Engineer: The target is the protein with UniProt accession O13629.

Target sequence: MLEAVTNPKSSLATFSKQLNGLLQAKVVVCKSVNPYFNLALENYLYENSTAKHCLLLYTNSPSVIIGRNQNPWVEANVKLCRDNFVNIIRRKSGGGTVFHDFGNLNYSVLMNREEFSHTENASIMIQALRNLGVHARLNQRHDIVLAQSQRKISGSAYKISRNRCYHHGTMLLNSDLEGVREYLRSPSTGILSKGVSSTRSPVSNTKLLKAEFIKQVISCFLLHKSHSTTTKPLSKPRASSKRLYDIEPKSVITLEQNDLLGVPSILKAVNELQSWEWTFGQTPSFKQHLESTELSVSMDISVVHGRLEKVIFSTPNATLEHELSSIPWTGLCYESGFANTFLISGIHSKEAISILKWISDSI

Starting minibinder: DPEEKAWELAEKAFELFRKGDFDEAVRMLQDAIQTARDIGDKEMQAVALSALGLAYERLGDLQRAMDYLEQAIRVAEQTNDERLIELIKYALEWVKKEQ

Predicted structure:
């Protein structure tokens, strides 16, 4: 098959120039709605951008985004998300769980560690909002809230390393705030988790048009990162208008996912973010206690790296307790329906079958 | 021994499935289904088809999951194992919950 190799030198040179432009860009607007690609792109720019400050703007298709150290079974209805094609993604930054949809805009400012400020990027967002008639302020938790109602319109999180950091957040424009609650309502009971818990705040939409908000954010960001505009222009025309820097590189670029399909580190990051081992396997160890009064049984589960470590049953029926304990629980993925294969493949009393169905319905 | 080999394939596939290796479990279950057909073991064929349906549910292919579970029911109905038929029907309804 003659594919990308038909004209490899021309294709490689074009791709290399595009990639270099991306790494020097002050603003990147990504048109992809793929949350795995968008988070991978954020991390790629975090690691490789040469701009002093880089603003990344993107929107995700319906997704539940959990923080680095959160428990997805506490923070979300995992089965409902899977059944409705709502992504569950563990991000690389800390903090709580959020829902993204087409009605919010995500922003990320990538910068050197020494330039990190909890408030600087929020003030840029607040100015953009003010320019569009939305009066907002930063609260004590570093959320952006509407001045009148105090309802949250933007939350943020940070990733800070030795040399680089990013400050990223959501801006609620026209999100389905009532429709999202079912995805963030965990049906799980009895979980004892050391993972970071989300703090829910009352939220509101700004009702701004996304295109208008993007324009204002870009304008405010670029103005903020420039020197004073009140100074009279001091530069005089140079004799040569043909110097290389007279052909300014684009400071704002628009990107689509297909533009970066050839970047191996982005593809690797996408695959990692999509993996069960990252999203669920990185969950802090937890325990769960389940009881059925109707079946006169209780079940205690220990979960490590998203897999069953230990399962203990308690019931007055010692024969049944032994039967259930003989099932090889250790090493199974902690997932909805994990007991179903034992229902089908094993020898079971009627009582054990009832308990296996109860487990399938409870997790 | 063909019958013993078929059950060994099925046991390996269930182990892979329970560990979360769904893609590999699918491949082994397809082999187990064919082996069960070759030896005429309807009970094993239904069990392996059911596991294949559950593996596709975990892979996010609900249409294939339901199709294989429905096939499993039809094969199980050719046996005298009414408990197996009931359990496969339960699994099908479990897969159908809330779309």
């Amino acid at each position: 098959m003659l594919e990308a190799v038909t004209n490899p030198k021309s294709s490689l040179a074009t791709f290399s120039k595009q990639l270099n432009g991306l790494l020097q860009a002050k603003v990147v607007v990504c048109k992809s709605v793929n949350p795995y690609f968008n988070l991978a792109l954020e991390n790629y720019l975090y690691e490789n951008s040469t701009a002093k400050h880089c603003l990344l703007l993107y929107t995700n298709s319906p997704s539940v985004i959990i923080g680095r150290n959160q428990n997805p079974w506490v923070e979300a209805n995992v089965k409902l998300c899977r059944d409705n094609f709502v992504n569950i993604i563990r991000r690389k930054s800390g903090g709580g769980t959020v829902f993204h949809d087409f009605g919010n805009l995500n922003y990320s400012v990538l910068m050197n560690r020494e330039e990190f400020s909890h408030t600087e990027n929020a003030s840029i967002m607040i100015q953009a909002l003010r320019n569009l008639g939305v009066h907002a302020r930063l609260n004590q938790r570093h959320d952006i809230v509407l001045a009148q109602s105090q309802r949250k319109i933007s939350g943020s999180a940070y990733k800070i390393s030795r040399n680089r950091c990013y400050h990223h957040g959501t801006m609620l424009l026209n999100s389905d705030l009532e429709g999202v609650r079912e995805y963030l309502r965990s049906p799980s009971t009895g979980i004892l988790s050391k993972g970071v818990s989300s703090t829910r705040s009352p939220v509101s939409n700004t009702k701004l048009l996304k295109a208008e908000f993007i324009k204002q954010v870009i304008s405010c960001f670029l103005l903020h990162k420039s020197h004073s505009t009140t100074t009279k222009p001091l530069s005089k025309p140079r004799a040569s208008s043909k110097r290389l820097y007279d052909i300014e590189p684009k400071s704002v670029i628009t990107l689509e996912q297909n533009d970066l399909l050839g970047v191996p580190s982005i593809l690797k990051a996408v695959n990692e973010l999509q993996s069960w081992e990252w999203t669920f396997g990185q969950t802090p160890s937890f325990k769960q206690h389940l009881e059925s009064t109707e079946l006169s049984v209780s079940m205690d589960i220990s979960v490590v790296h998203g897999r069953l470590e230990k399962v203990i049953f308690s019931t007055p029926n010692a024969t049944l307790e032994h039967e259930l304990s003989s099932i090889p629980w250790t090493g199974l993925c902690y997932e909805s329906g994990f007991a179903n294969t034992f229902l089908i493949s094993g020898i079971h009393s009627k009582e054990a079958i009832s308990i296996l169905k109860w487990i399938s319905d409870s997790i | 021994d063909p019958e013993e080999k078929a059950w060994e394939l099925a046991e390996k596939a269930f182990e892979l499935f329970r560990k979360g290796d769904f893609d590999e479990a699918v491949r082994m279950l397809q082999d187990a289904i064919q082996t069960a057909r070759d030896i005429g073991d309807k009970e094993m064929q239904a069990v392996a088809l059911s596991a294949l349906g559950l593996a596709y549910e975990r892979l996010g292919d609900l249409q294939r999951a339901m199709d294989y579970l429905e096939q499993a029911i039809r094969v199980a109905e050719q046996t005298n194992d009414e408990r197996l038929i009931e359990l496969i029907k339960y699994a099908l309804e479990w897969v159908k919950k809330e779309q």

Analyst: All structures and outcomes here come from computation, not from experiment.

Engineer: What does A10L+F22Y do to the starting binder?

Analyst: Predicted affinity increases, making this the best design so far. In binder helix 2, Phe22 only grazes the target's Glu335, whereas tyrosine adds a hydroxyl and hydrogen-bonds to it. The binder's Phe14 and Leu54 also settle against target Thr341, and its Arg58 bonds to the backbone of target Ser336. Position 10, in helix 1, has no lasting contact as alanine or leucine. The new contacts may help, but neither swap can be credited alone.

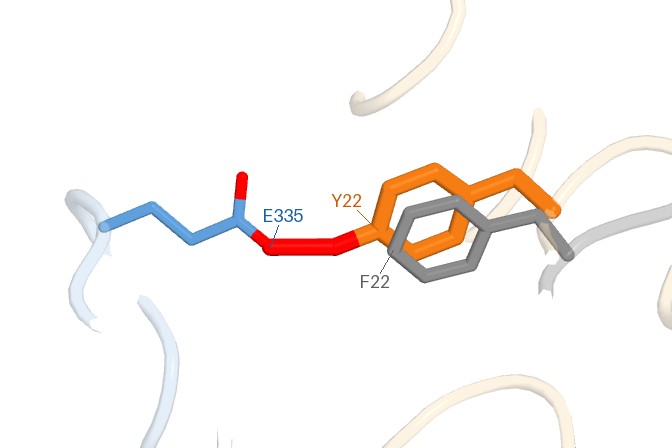
F22Y beside target Glu335, with the old side chain in gray, the new one in orange and the target in blue. In every panel, a dashed line is a polar contact in that particular model; a bond that most other predictions lack is treated as absent in the text.

Engineer: Keeping those, what about E57D+G60T+K97R+E98Q?

Analyst: Predicted affinity is about the same, so these swaps are dropped. In binder helix 3, the shorter Asp57 keeps a salt bridge to target Lys79 but loses the one to Arg82, which the binder's loop residue Thr60 now touches. In helix 5, Arg97 pairs with target Asp361 just as lysine does, and Gln98 stays against target Lys79 while removing a negative charge near Asp83. Small gains and losses may cancel.

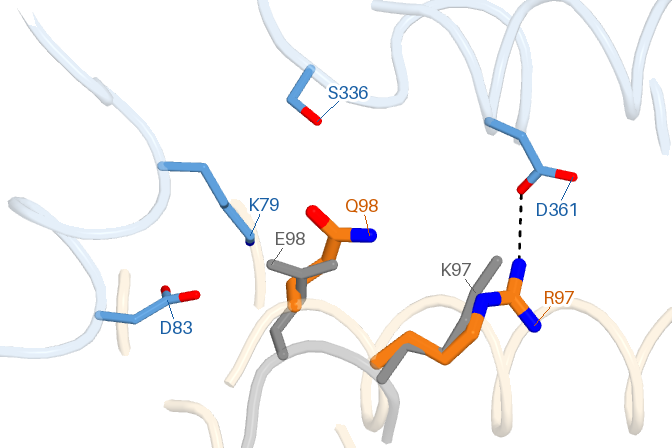
E98Q and K97R with target Lys79, Asp83, Ser336 and Asp361.

Engineer: How does V47L+G60W+R83N+A91W fare?

Analyst: It is strongly disfavored by the calculation and is discarded. No reliable bound arrangement emerges, so there are no new contacts to read. Before the swaps, Val47 in binder helix 3 brushes target Ile344, and Arg83 in helix 5 rests on target Ile353, while the binder's Gly60 and Ala91 make no stable contact. Tryptophan may be too bulky for one of those small sites, but any of the swaps could be responsible.

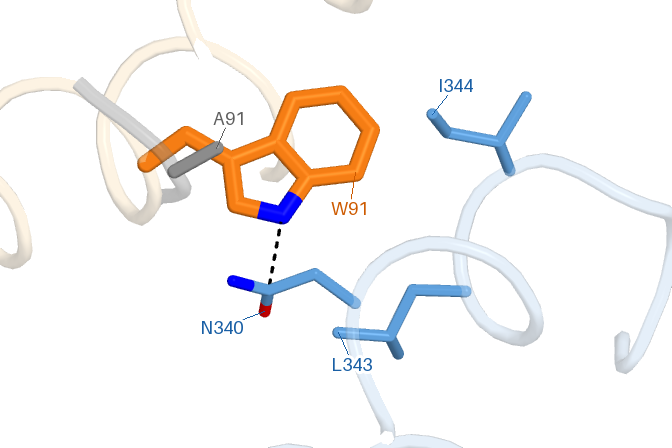
A91W with target Asn340, Leu343 and Ile344.

Engineer: And L10A+F17W+Y22F?

Analyst: Predicted affinity decreases, so A10L+F22Y remains the best design so far. This design undoes both of those swaps, and the hydrogen bonds to target Glu335 and Ser336 disappear, along with the added packing on Thr341. In binder helix 1, Trp17 lies on target Thr341 as phenylalanine does, and Arg18 gains a hydrogen bond to target Ser345. The reversions could explain the decline, so tryptophan itself is not shown to be harmful.

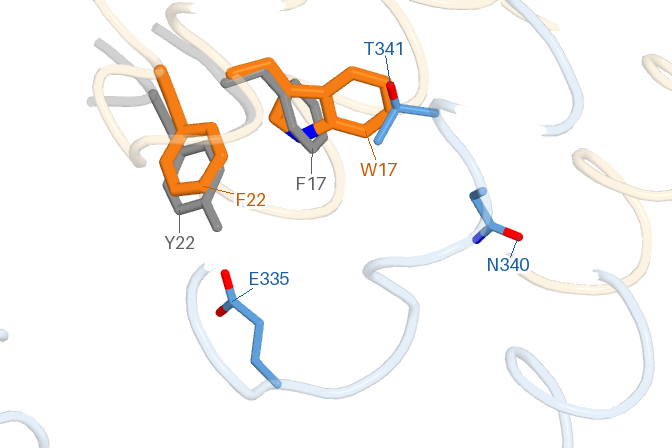
F17W and Y22F with target Glu335, Asn340 and Thr341.

Engineer: What happens with W7R+F17M+Y22F+A91V?

Analyst: Predicted affinity increases greatly, and all four swaps are carried forward alongside Leu10. In binder helix 5, Val91 lightly touches target Asn340, Leu343 and Ile344, which alanine does not reach. A modestly larger nonpolar side chain plausibly suits that largely hydrophobic patch. Yet binder position 7 stays out of contact, Met17 meets target Thr341 more loosely than phenylalanine, and Phe22 gives up the bond to target Glu335, which is evidently dispensable. The contacts do not explain so large a gain.

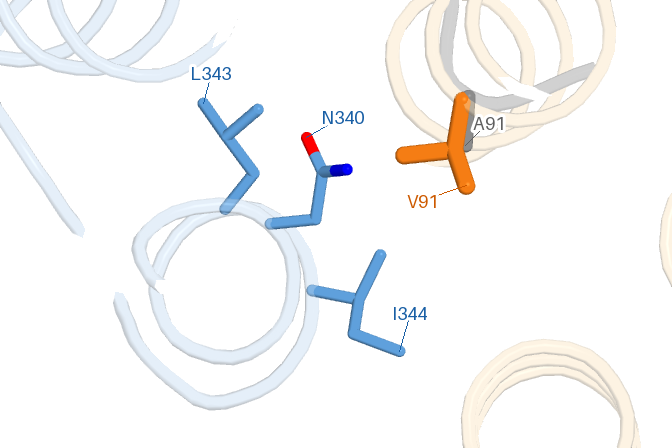
A91V with target Asn340, Leu343 and Ile344.

Engineer: From there, what does S50A+L54F+V91L give?

Analyst: The calculation disfavors it, and it is set aside. In binder helix 3, Ala50 has less contact with target Ile344 than serine does. Leu54 spans target Asn340, Thr341 and Ile344, but Phe54 keeps only the first two. The binder's Leu91 sits more fully on Asn340 and Ile344 than valine, while its Leu87 loses target Ile353. A rigid ring may fit position 54 less well than leucine, though this design does not isolate that.

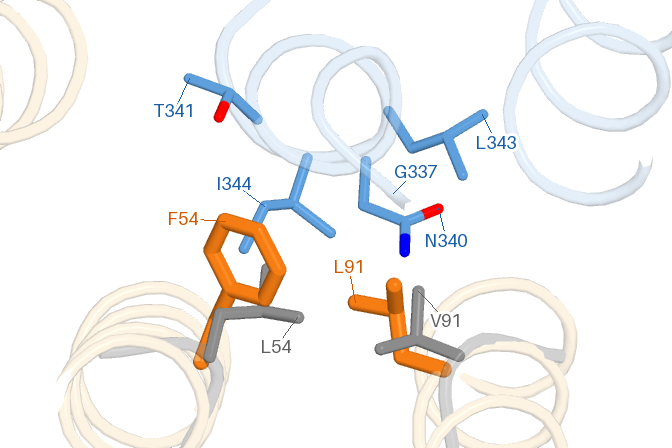
L54F and V91L with target Gly337, Asn340, Thr341, Leu343 and Ile344.

Engineer: Suppose the set is S50A+R58Y+V91L.

Analyst: Predicted affinity hardly moves, and the best design so far stands. Arg58, in binder helix 3, forms a salt bridge with target Glu335 but also lies near the positive Arg82. Tyrosine removes both the attraction and the repulsion, and hydrogen-bonds to the backbone of target Gly337, perhaps an even trade. Target Ile344 gains contact with the binder's Leu91 as Ala50 and Leu54 ease away from it.

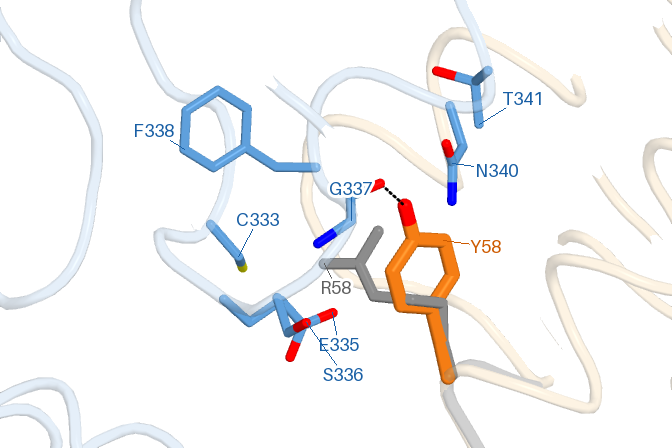
R58Y among target residues including Glu335, Ser336 and Gly337.

Engineer: What about E11Y+S50A+V91L?

Analyst: It is neither favored nor disfavored, so nothing is kept. Position 11, in binder helix 1, has no regular target partner as glutamate or tyrosine. The binder's Arg18 exchanges packing on target Phe342 for hydrogen bonds to the backbones of Pro328 and Thr330, and contact with Ile344 again shifts toward binder Leu91. Since S50A+V91L appears in two neutral designs, L54F becomes the likelier cause of the earlier decline.

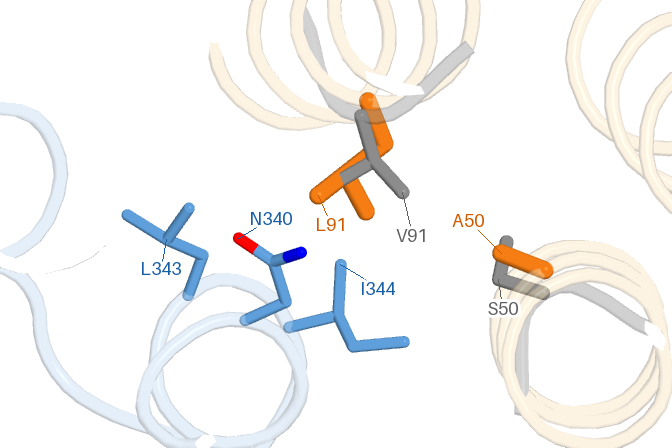
V91L and S50A with target Asn340, Leu343 and Ile344.

Engineer: How does E43K+V91L compare?

Analyst: Predicted affinity increases slightly, and this becomes the best design so far. Binder Leu91 turns valine's glancing contacts with target Asn340 and Ile344 into real packing. The binder's Met17 also closes onto target Thr341, although its Leu54 loses Ile344. Position 43, in helix 3, makes no steady contact with either charge. Leucine's extra reach is a plausible contributor, but the gain is small and the swaps are not separated.

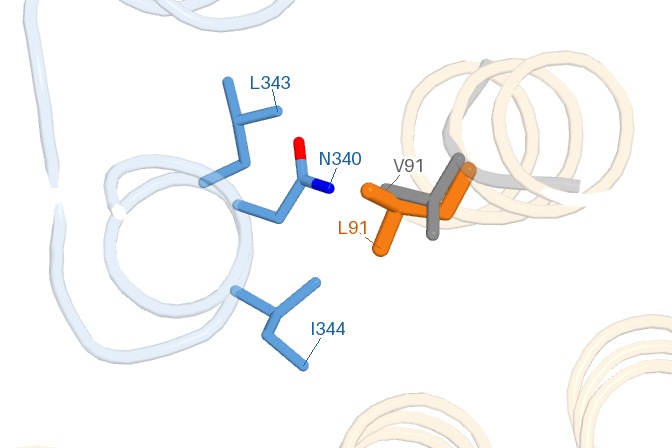
V91L with target Asn340, Leu343 and Ile344.

Engineer: On that design, what does K43E+S50A+L84F do?

Analyst: It leaves predicted affinity about level and is not adopted. In binder helix 5, Phe84 reaches target Ile344 where leucine has no stable contact, and the binder's Ala50 and Leu54 also press against that residue. In return, binder Leu91 loses Ile344, Leu87 loses target Leu343, and Arg83 moves from target Ile353 to Lys350. Position 43 stays out of contact. The packing seems to be redistributed without being improved.

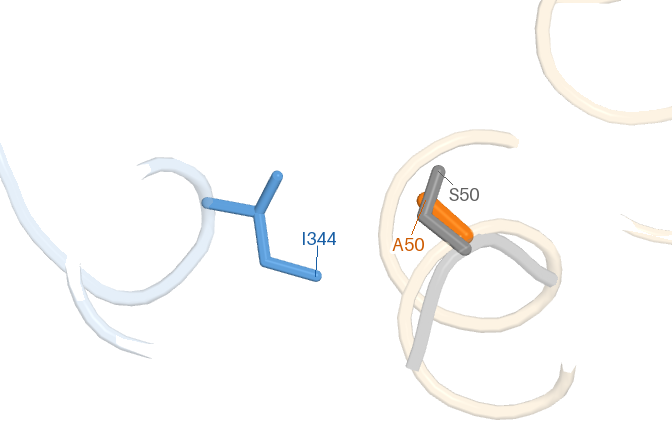
S50A beside target Ile344.

Engineer: And E98K alone?

Analyst: The calculation shows no clear preference, so Glu98 stays. This helix 5 glutamate forms a salt bridge with target Lys79 but sits near the negative Asp83. Lysine rests against Lys79 and sits near the positive Arg82 instead. The salt bridge from binder Glu57 to Arg82 also goes, as does some packing by binder Leu91 and Trp94. This target patch carries both charges, which may be why neither sign has an advantage.

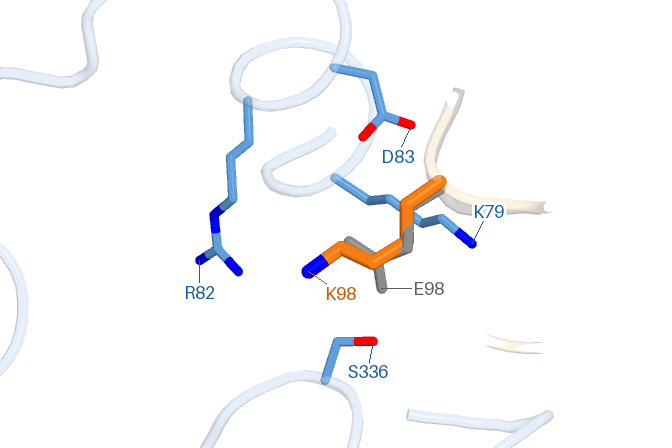
E98K with target Lys79, Arg82, Asp83 and Ser336.

Engineer: What comes of R18M+K43E+S50A?

Analyst: Predicted affinity is essentially unchanged, and the swaps are left behind. In binder helix 1, Arg18 lies across target Pro328, Leu332 and Phe342, and methionine retains the latter two. That suggests arginine's long hydrocarbon stem matters more here than its charge. Binder position 50 skims target Ile344 either way and position 43 has no partner, while Met17 and Leu54 lose their packing on target Thr341.

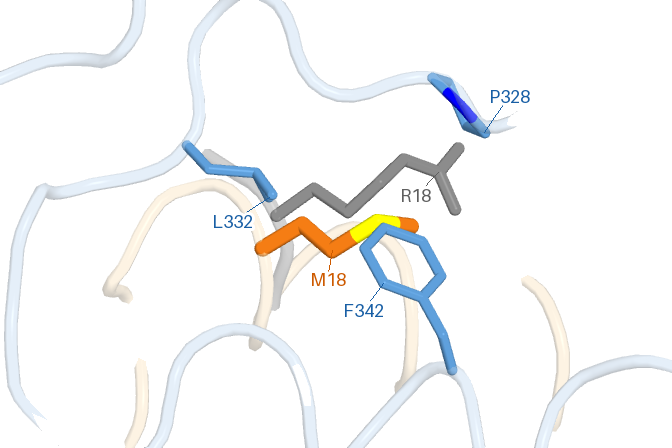
R18M with target Pro328, Leu332 and Phe342.

Engineer: How about K43E+S50A+E93R?

Analyst: The prediction is about the same, so the best design so far is retained. Binder positions 43 and 93, in helices 3 and 5, have no persistent target contact before or after their charges are reversed. Ala50 touches target Ile344 as lightly as serine does. The interface is much as before, which fits the outcome.

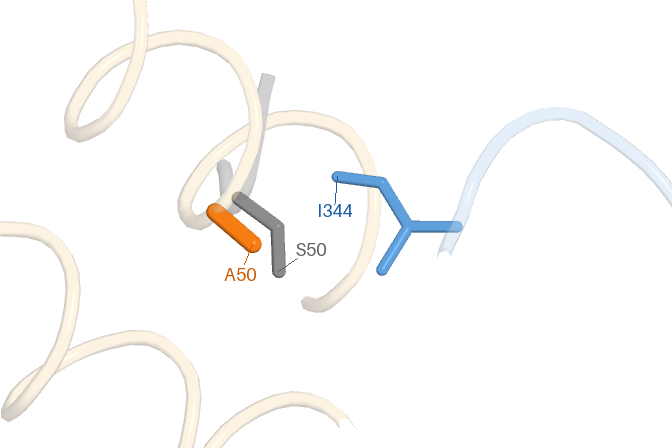
S50A next to target Ile344.

Engineer: What does K19Q do?

Analyst: Predicted affinity holds steady, and Lys19 is kept. This residue in binder helix 1 hydrogen-bonds to target Arg307 through its backbone. Glutamine offers the same backbone and makes the same bond, which probably explains the indifference.

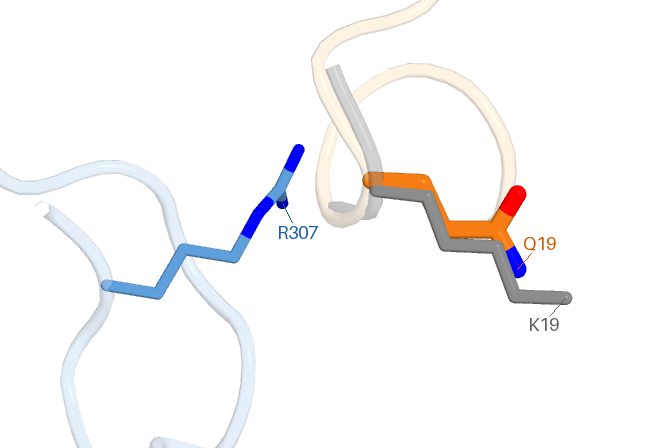
K19Q beside target Arg307.

Engineer: Which design is best overall?

Analyst: The one produced by E43K+V91L, whose predicted affinity is far above the starting binder's and whose interface is modelled with confidence. Relative to the start, it carries W7R+A10L+F17M+E43K+A91L.

Final sequence: DPEEKARELLEKAFELMRKGDFDEAVRMLQDAIQTARDIGDKKMQAVALSALGLAYERLGDLQRAMDYLEQAIRVAEQTNDERLIELIKYLLEWVKKEQ

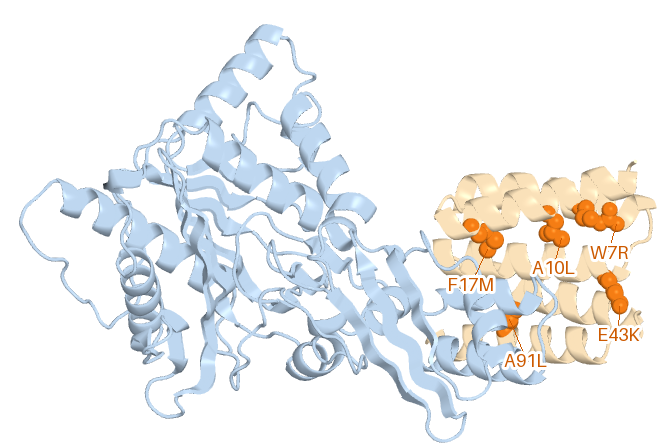
The whole final complex, with the target in pale blue, the binder in pale orange and side chains that differ from the start as orange spheres.

Engineer: So what does this target want from a binder?

Analyst: The predictions favor nonpolar packing along the target stretch from Asn340 to Ser345, supplied by the binder's Phe14, Met17, Leu54, Leu87 and a medium aliphatic residue, valine or leucine, at 91. Binder position 18 suits a long side chain, arginine or methionine, over target Leu332 and Phe342. Aromatics that can also hydrogen-bond extend the interface: binder Tyr90 meets target Leu343, Lys357 and Asp361, and binder Trp94 meets target Ser336, Gly337 and Ser360. Positions 14, 87, 90 and 94 are never varied, so their roles rest on modelled contacts alone.

At the edges, binder Arg83 engages target His348 and Ile353, while Glu57 and Glu98 pair with target Arg82 and Lys79, though changes around that mixed-charge patch bring no predicted gain. The calculation tends to disfavor designs that put bulky rings where smaller residues already fit, notably phenylalanine at 54 and tryptophan at 91, although both appear only alongside other swaps.